Biochemist: What is the target?

Structural biologist: An N-6 DNA methylase from Roseobacteraceae, possibly just one domain of it. The site is mostly helical, with a little strand and loop, and mixes nonpolar and charged side chains. All structures and binding changes here are computed predictions, not measurements.

Biochemist: The target sequence is: MPEMVGIALEEIGNGGCDFLGMAAGELEVLDAKLGQFFTPYEVSRMMAEISLTDVDEKIAEQGFITVQEPAAGAGGMLLAVADVIEGKGLNLETSIWIEAVELSRPTYHMCYVQCAARGLAGKIICGNSLSLEVFTGAYTAAASVFFAANVDPFAKQKEQAKQAAAQEAKREEQAEAERKDRLATLGDGPVISGQQLTLF

The starting binder, an 82-residue minibinder, is: SRRRIMRALLAKVFERVAKKVEEGMDDEEVQNLANAIHIVFRGLPLAKDDDEFDDFIDFARDILVNDLGMDDDEFEDLIRSA

Predicted complex (target, then binder):
């Protein structure tokens, strides 16, 4: 287990996307490291880029997106998602909600530390996604920021205004939703399952 | 430079986190540590002037020394070598 956690940190630090470089908030550092050598992060970043192509439009429309990772590992895919979101100029703590599950307790610990420290809002669970058994879990600190932005003012006014306009907008966005739904991937309307981020 | 120092400190933080996870941590320790590190991460874009940089250094020292077992001399050497 320690080597797996250490490998994840080394891969992030040495690959094309340095978690520590992202922590510095510098996209330039990230770009400079992308071409060093093949890493799991480089693959995760490419997959996140593809999956989140139209995320700007979805977030403008829905306020946020959700990402589920039923086999999160140390959280590398979620970190790649975070990088894509911030690279688009979006506020990470308010734009995305994660739900991650990892079976191994040490790996769950690393996933929690990385995702929570990165500022990802959500819930991270040590458990078995197949049996739905939960051993332990916790919200990240950023979750409170997310709920303040997306539920408070939980402004019924904003939702009511959106609902009134949305009845009209849904009629005209039927065409966009049907086609663009494939680009935003399978999680467009409903909560995105981990299938998008766990390719088997 | 300041940016190199900040990166070196964060690299050391995650290096020591990986060791502590390997040795074993309880869930509360992991949560408290993640929250402390997040505070440091939030400081990185703001460390543009001397006061904000000093605040970042103080937070990083607190995490590395008080939470992750680094002594003060080791911390100062890390700063100096970056």
């Amino acid at each position: 287990m320690p080597e797996m956690v250490g490998i994840a940190l080394e891969e992030i630090g040495n690959g094309g996307c340095d978690f520590l470089g992202m922590a510095a908030g510098e996209l330039e550092v990230l770009d400079a490291k992308l071409g060093q050598f093949f890493t799991p992060y480089e693959v995760s970043r490419m997959m996140a880029e593809i999956s989140l192509t139209d995320v700007d439009e979805k977030i403008a429309e829905q306020g946020f997106i959700t990402v589920q990772e039923p086999a999160a590992g140390a959280g590398g895919m979620l970190l790649a998602v975070a990088d894509v979101i911030e690279g688009k100029g979006l506020n990470l703590e308010t734009s995305i909600w994660i739900e991650a599950v990892e079976l191994s307790r040490p790996t769950y610990h690393m996933c929690y530390v990385q995702c929570a420290a990165r500022g990802l809002a959500g819930k991270i669970i040590c458990g078995n996604s197949l049996s739905l058994e939960v051993f332990t879990g916790a919200y990240t600190a950023a979750a409170s920021v997310f709920f303040a932005a997306n539920v408070d003012p939980f402004a019924k006014q904003k939702e009511q205004a959106k609902q009134a306009a949305a009845q009209e907008a849904k009629r005209e966005e039927q065409a966009e939703a049907e086609r663009k739904d494939r680009l935003a991937t399978l999680g467009d309307g409903p909560v995105i399952s981990g299938q998008q981020l766990t390719l088997f | 430079s300041r940016r190199r120092i900040m990166r070196a400190l964060l690299a050391k933080v995650f290096e020591r986190v990986a060791k502590k996870v390997e040795e074993g941590m309880d869930d509360e320790e992991v949560q408290n540590l993640a929250n402390a590190i997040h505070i440091v991460f939030r400081g990185l874009p703001l460390a543009k002037d001397d006061d904000e940089f000093d605040d970042f250094i103080d937070f990083a020292r607190d995490i590395l020394v008080n939470d992750l077992g680094m002594d003060d001399d080791e911390f100062e050497d890390l700063i100096r070598s970056a």

Tell me if A34I compromises binding.

Structural biologist: Yes, severely, in the prediction. Ala34, in the binder's second helix, rests against the target's Tyr112 and Val113. With isoleucine, no reliable complex emerges, probably because a branched side chain needs more room than this spot offers.

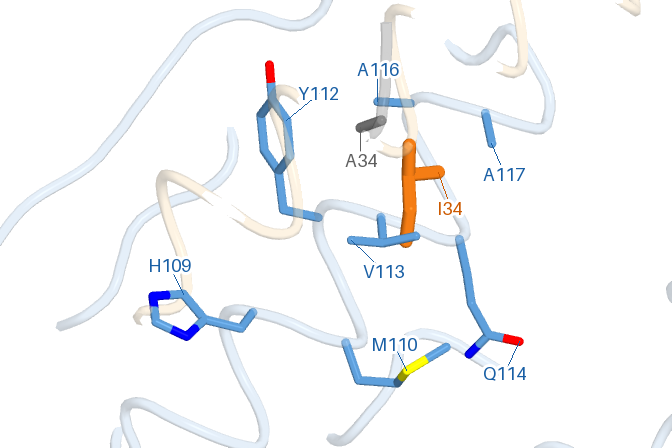
A34I overlaid on the earlier pose near target Tyr112 and Val113, with the old side chain gray, the new one orange and target residues blue. In every panel, a dashed line is a polar contact in that particular model; the text goes by what most predictions agree on, which may be fewer bonds.

Biochemist: Is A18V harmful or helpful to the complex?

Structural biologist: Very harmful, as modelled. Ala18, in the binder's first helix, has no consistent target contact, yet valine leaves the docking uncertain. The contacts don't explain it.

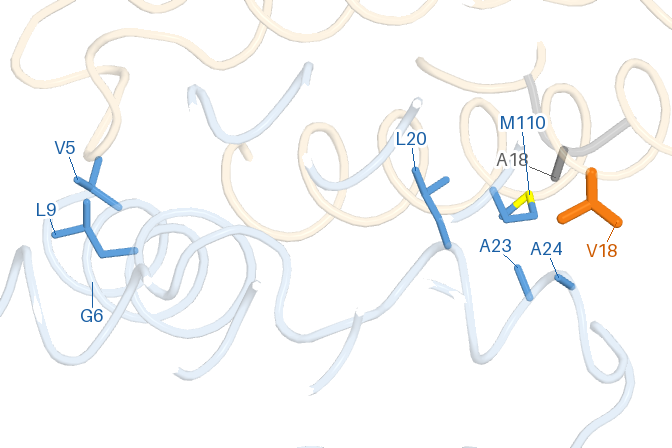
A18V with target Leu20, Ala23 and Met110.

Biochemist: Is my colleague right that R3Y binds more poorly than the working design?

Structural biologist: Yes, much more poorly, by prediction. Arg3, early in the first helix, has no regular partner on the target, so no broken contact accounts for the tyrosine variant's failure to dock convincingly.

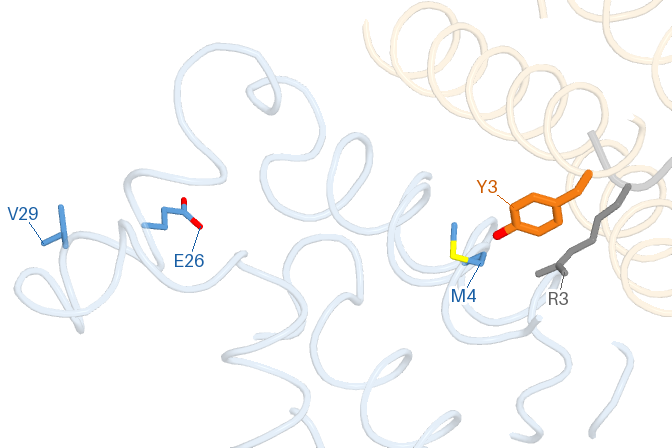
R3Y with target Met4, Glu26 and Val29.

Biochemist: Tell me what R3F does to affinity.

Structural biologist: It sharply lowers predicted affinity. Phenylalanine, like tyrosine, replaces a positive charge with an aromatic ring and yields no dependable pose. Again the cause is unclear.

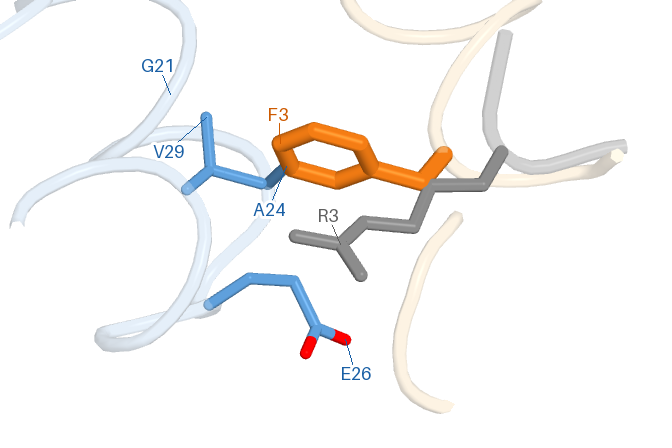
R3F overlaid on the earlier pose near target Glu26 and Val29.

Biochemist: Say what D27W does to the interaction.

Structural biologist: It is expected to loosen it greatly. Asp27, in the binder's second helix, forms a salt bridge with target Arg105 and hydrogen bonds with His109 and Thr136. Bulky, uncharged tryptophan cannot reproduce that network, which may be why the binder finds no clear placement.

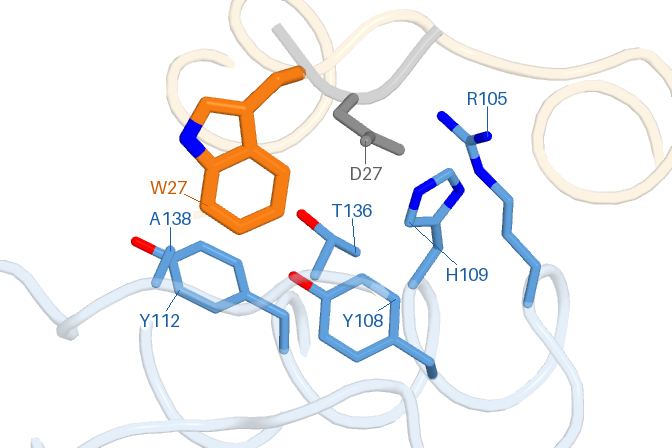
D27W with target Arg105, His109 and Thr136.

Biochemist: Does F41N compromise binding?

Structural biologist: Yes, predicted binding suffers badly. Phe41, further along that helix, lies against the target's Phe19 and Ala117. Short, polar asparagine probably cannot fill that space, and no credible pose remains.

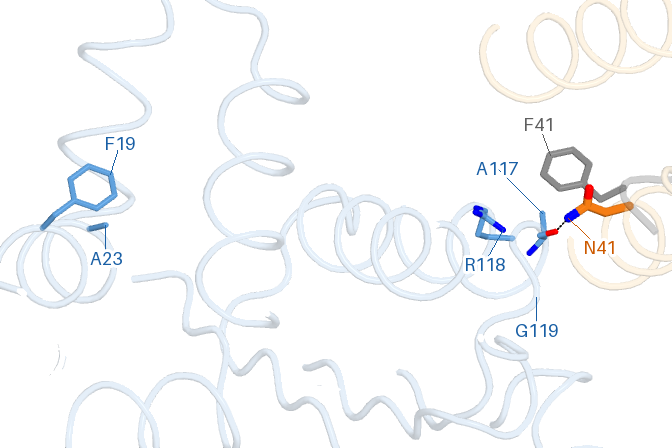
F41N with target Phe19 and Ala117.

Biochemist: Is E22K/D26S/I37V harmful or helpful?

Structural biologist: Strongly harmful in the model, with the docking unresolved. The binder's Glu22 has no lasting contact, its loop residue Asp26 grazes target Arg105 and His109, and its Ile37 leans on target Ala117. Two negative charges go and a nonpolar side chain shrinks, but I can't single out a cause. The starting binder remains the working design.

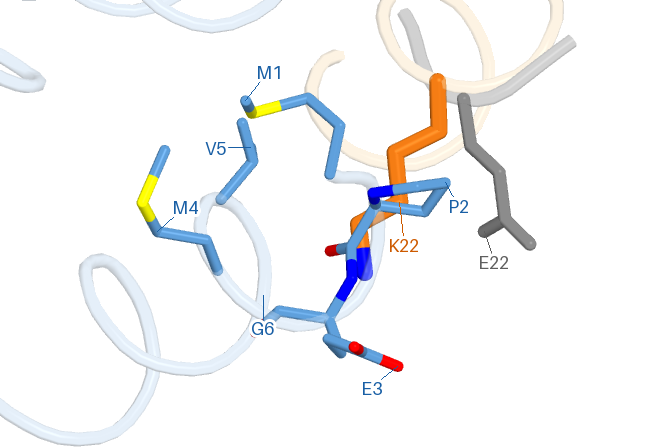
E22K overlaid on the earlier pose near target Glu3, Met4 and Val5.

Biochemist: My colleague thinks A34G binds more poorly than the working design. Is that true?

Structural biologist: No, it is predicted to bind more strongly, and becomes the working design. Where alanine pressed on target Tyr112 and Val113, glycine only brushes Val113, Ala116 and Ala117. The binder shifts, and its Leu10, Val30 and His38 gain contacts with target Phe19, Val113 and Gly119 respectively, while its Phe41 leaves Ala117. Taken with the isoleucine result, this suggests that less bulk lets the helix seat better.

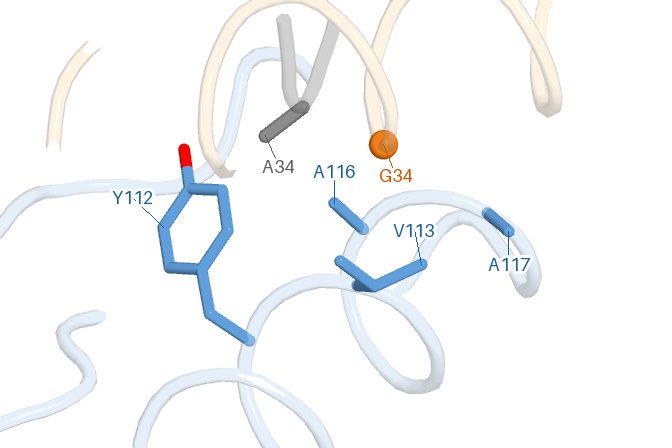
A34G with target Tyr112, Val113, Ala116 and Ala117.

Biochemist: What does R42N do to affinity?

Structural biologist: It leaves predicted affinity about the same, so it isn't kept. The binder's Arg42, in the second helix, only skims target Glu86 and Glu93, and asparagine skims Ala117 in a shifted pose. The charge apparently contributes little in this design.

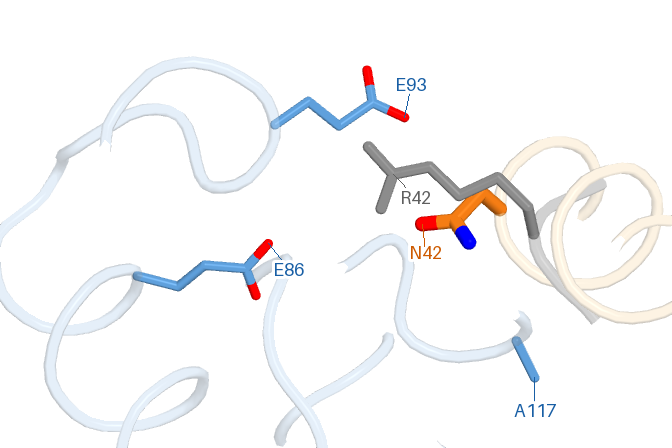
R42N with target Glu86, Glu93 and Ala117.

Biochemist: Say what R3Y/E22N/D26E does to the interaction.

Structural biologist: Nothing notable; the modelled interaction holds, and the working design stays. The pose moves, but all three positions remain marginal. Tyr3 grazes target Leu9 and Gly13, Asn22 trades a faint contact with target Lys33 for Phe37 and Pro106, and Glu26 stays near target Arg105. So the effect of Tyr3 seems to depend on the surrounding sequence.

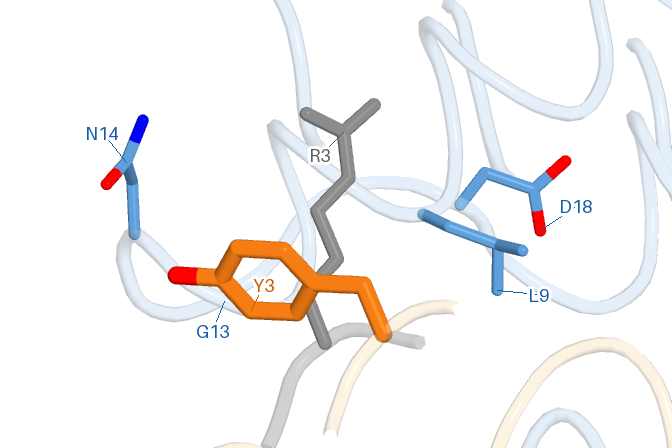
R3Y with target Leu9, Gly13 and Asp18.

Biochemist: Tell me if V30I compromises binding.

Structural biologist: Yes, predicted binding is weaker, so valine stays. Both side chains sit against the target's His109, Tyr112 and Val113, and the binder's Phe14 even gains a contact with target Ala23. The contacts offer no clear reason, though the extra carbon may crowd a snug fit.

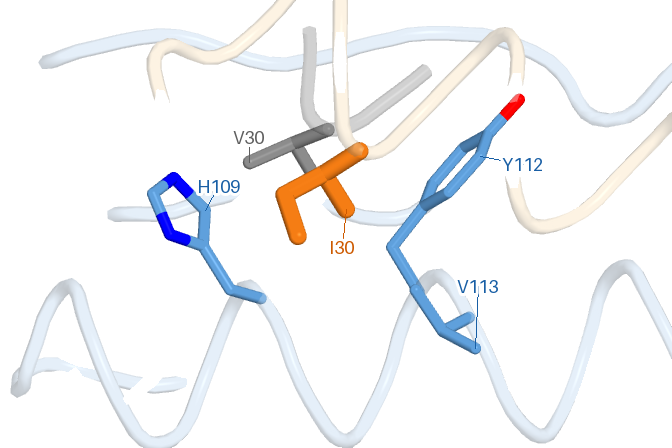
V30I with target His109, Tyr112 and Val113.

Biochemist: Is H38Y harmful or helpful?

Structural biologist: Helpful, by prediction, and it joins Gly34 in the working design. The binder's His38 hydrogen-bonds to target Glu93 and the Ala117 backbone, and touches Ala117 and Gly119. Tyrosine gives up the backbone bond but keeps the rest, and also packs against Glu93, Ala141 and Ala142. The longer aromatic side chain probably covers more surface while still satisfying the carboxylate. As the pose adjusts, binder Asn35 hydrogen-bonds to target Tyr112 and binder Arg42 meets Glu93, while binder Val21 leaves Pro106.

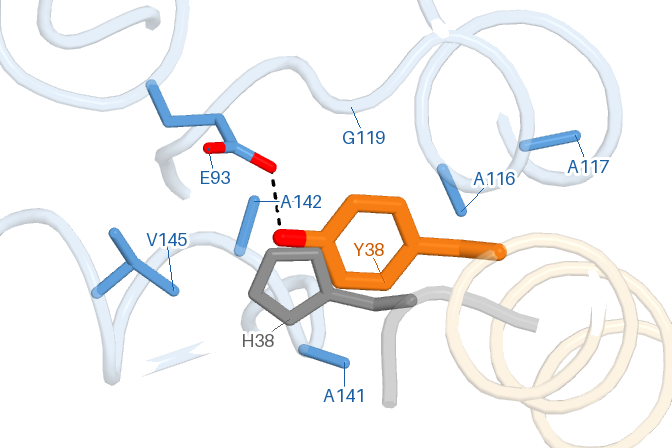
H38Y with target Glu93, Ala117, Gly119, Ala141 and Ala142.

Biochemist: Would my colleague be right that R7N/V17A/F41R binds more poorly than the working design?

Structural biologist: No, its computed binding is stronger, and all three substitutions carry forward. In the first helix, Arg7 and Val17 have only glancing contacts, which their replacements lose. Position 41 leaves target Phe19 for Arg118, where the new arginine packs and hydrogen-bonds to the backbone despite the nearby like charge. It may offer reach that asparagine lacked. The binder also shifts: its Val21 settles against target His109 and Val113, while its Leu10, Phe14 and Arg42 each lose a packing contact. No one substitution can be given the credit.

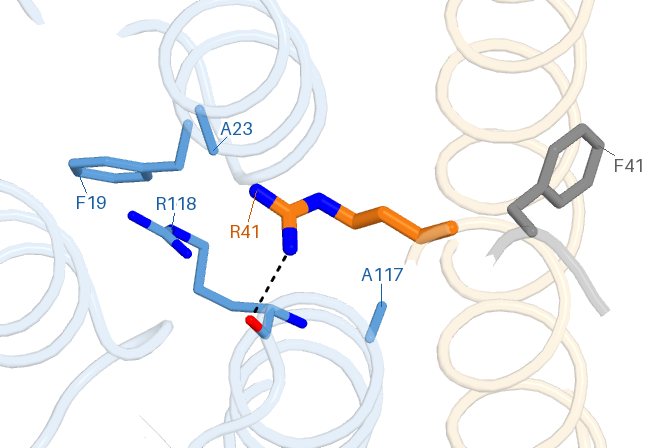
F41R with target Phe19, Ala117 and Arg118.

Biochemist: Tell me what Q31E does to affinity.

Structural biologist: Predicted affinity is essentially unchanged, so glutamine stays. Both side chains lie against target Tyr112 and Ala138, suggesting that shape matters more than charge here. The pose shifts and binder Asp27 loses its hydrogen bond to Thr136, without evident net cost.

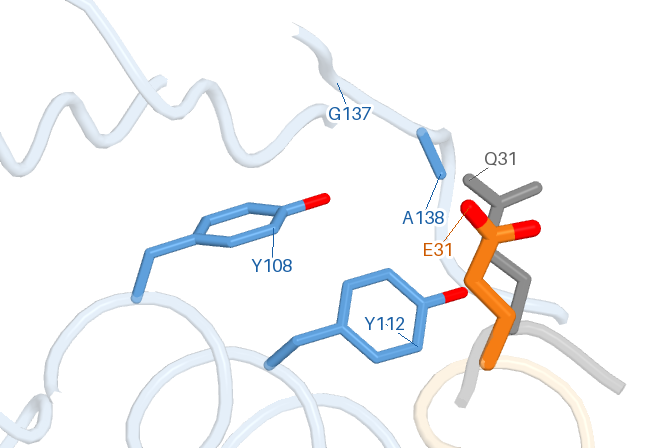
Q31E with target Tyr112 and Ala138.

Biochemist: Say what V21A does to the interaction.

Structural biologist: It loosens it greatly, as modelled, and is dropped. Val21, in the binder's first helix, nestles against target His109, Met110 and Val113. Alanine holds none of these contacts, the binder moves, and its Arg41 no longer packs against Arg118. Valine's two methyl groups probably anchor this helix.

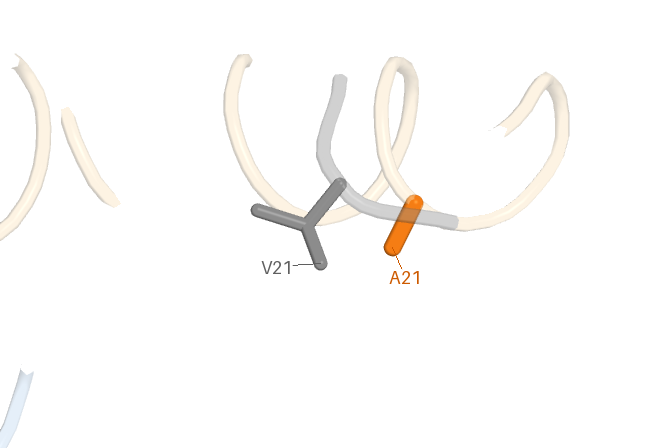
V21A with the old binder overlaid on the new pose and no target residue near enough to draw.

Biochemist: Which design is best overall?

Structural biologist: R7N/V17A/A34G/H38Y/F41R, which has a confidently modelled interface and is predicted to bind far better than the start. Its sequence is: SRRRIMNALLAKVFERAAKKVEEGMDDEEVQNLGNAIYIVRRGLPLAKDDDEFDDFIDFARDILVNDLGMDDDEFEDLIRSA

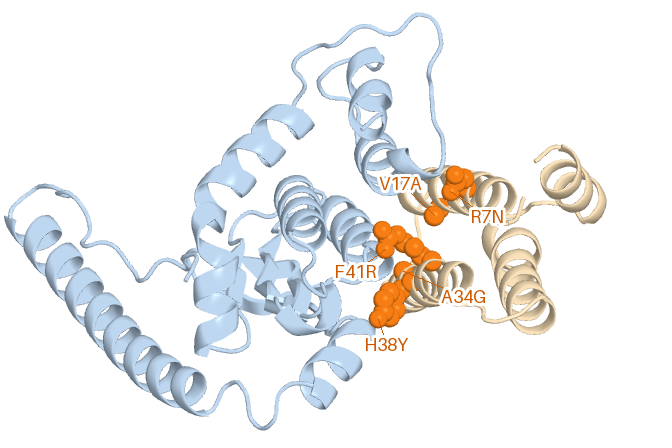
The final complex, with the target pale blue, the binder pale orange and side chains that differ from the start as orange spheres.

Biochemist: What does this target want from a binder?

Structural biologist: The predictions favor a closely fitted second helix, supported by Val21 from the first. Binder Val21 and Val30 supply compact nonpolar side chains for the patch around target His109 and Val113, and Gly34 leaves room beside it. Position 38 favors tyrosine, which bonds to target Glu93 while covering Ala117, Ala141 and Ala142. Position 27 suits aspartate, opposite target Arg105, and position 31 accepts glutamine or glutamate.

Binder Asn35 bonds to target Tyr112 and Ile37 rests on Ala117, though neither is varied alone. Arg41 reaches the backbone of target Arg118, and Arg42 ends up salt-bridged to Glu86 and Glu93, but their individual worth in this design is uncertain.

The predictions disfavor added bulk at binder positions 27, 30 and 34, and alanine at 21. In the starting design they also go against asparagine at 41, valine at 18 and aromatic rings at 3, so even positions without steady contacts call for care.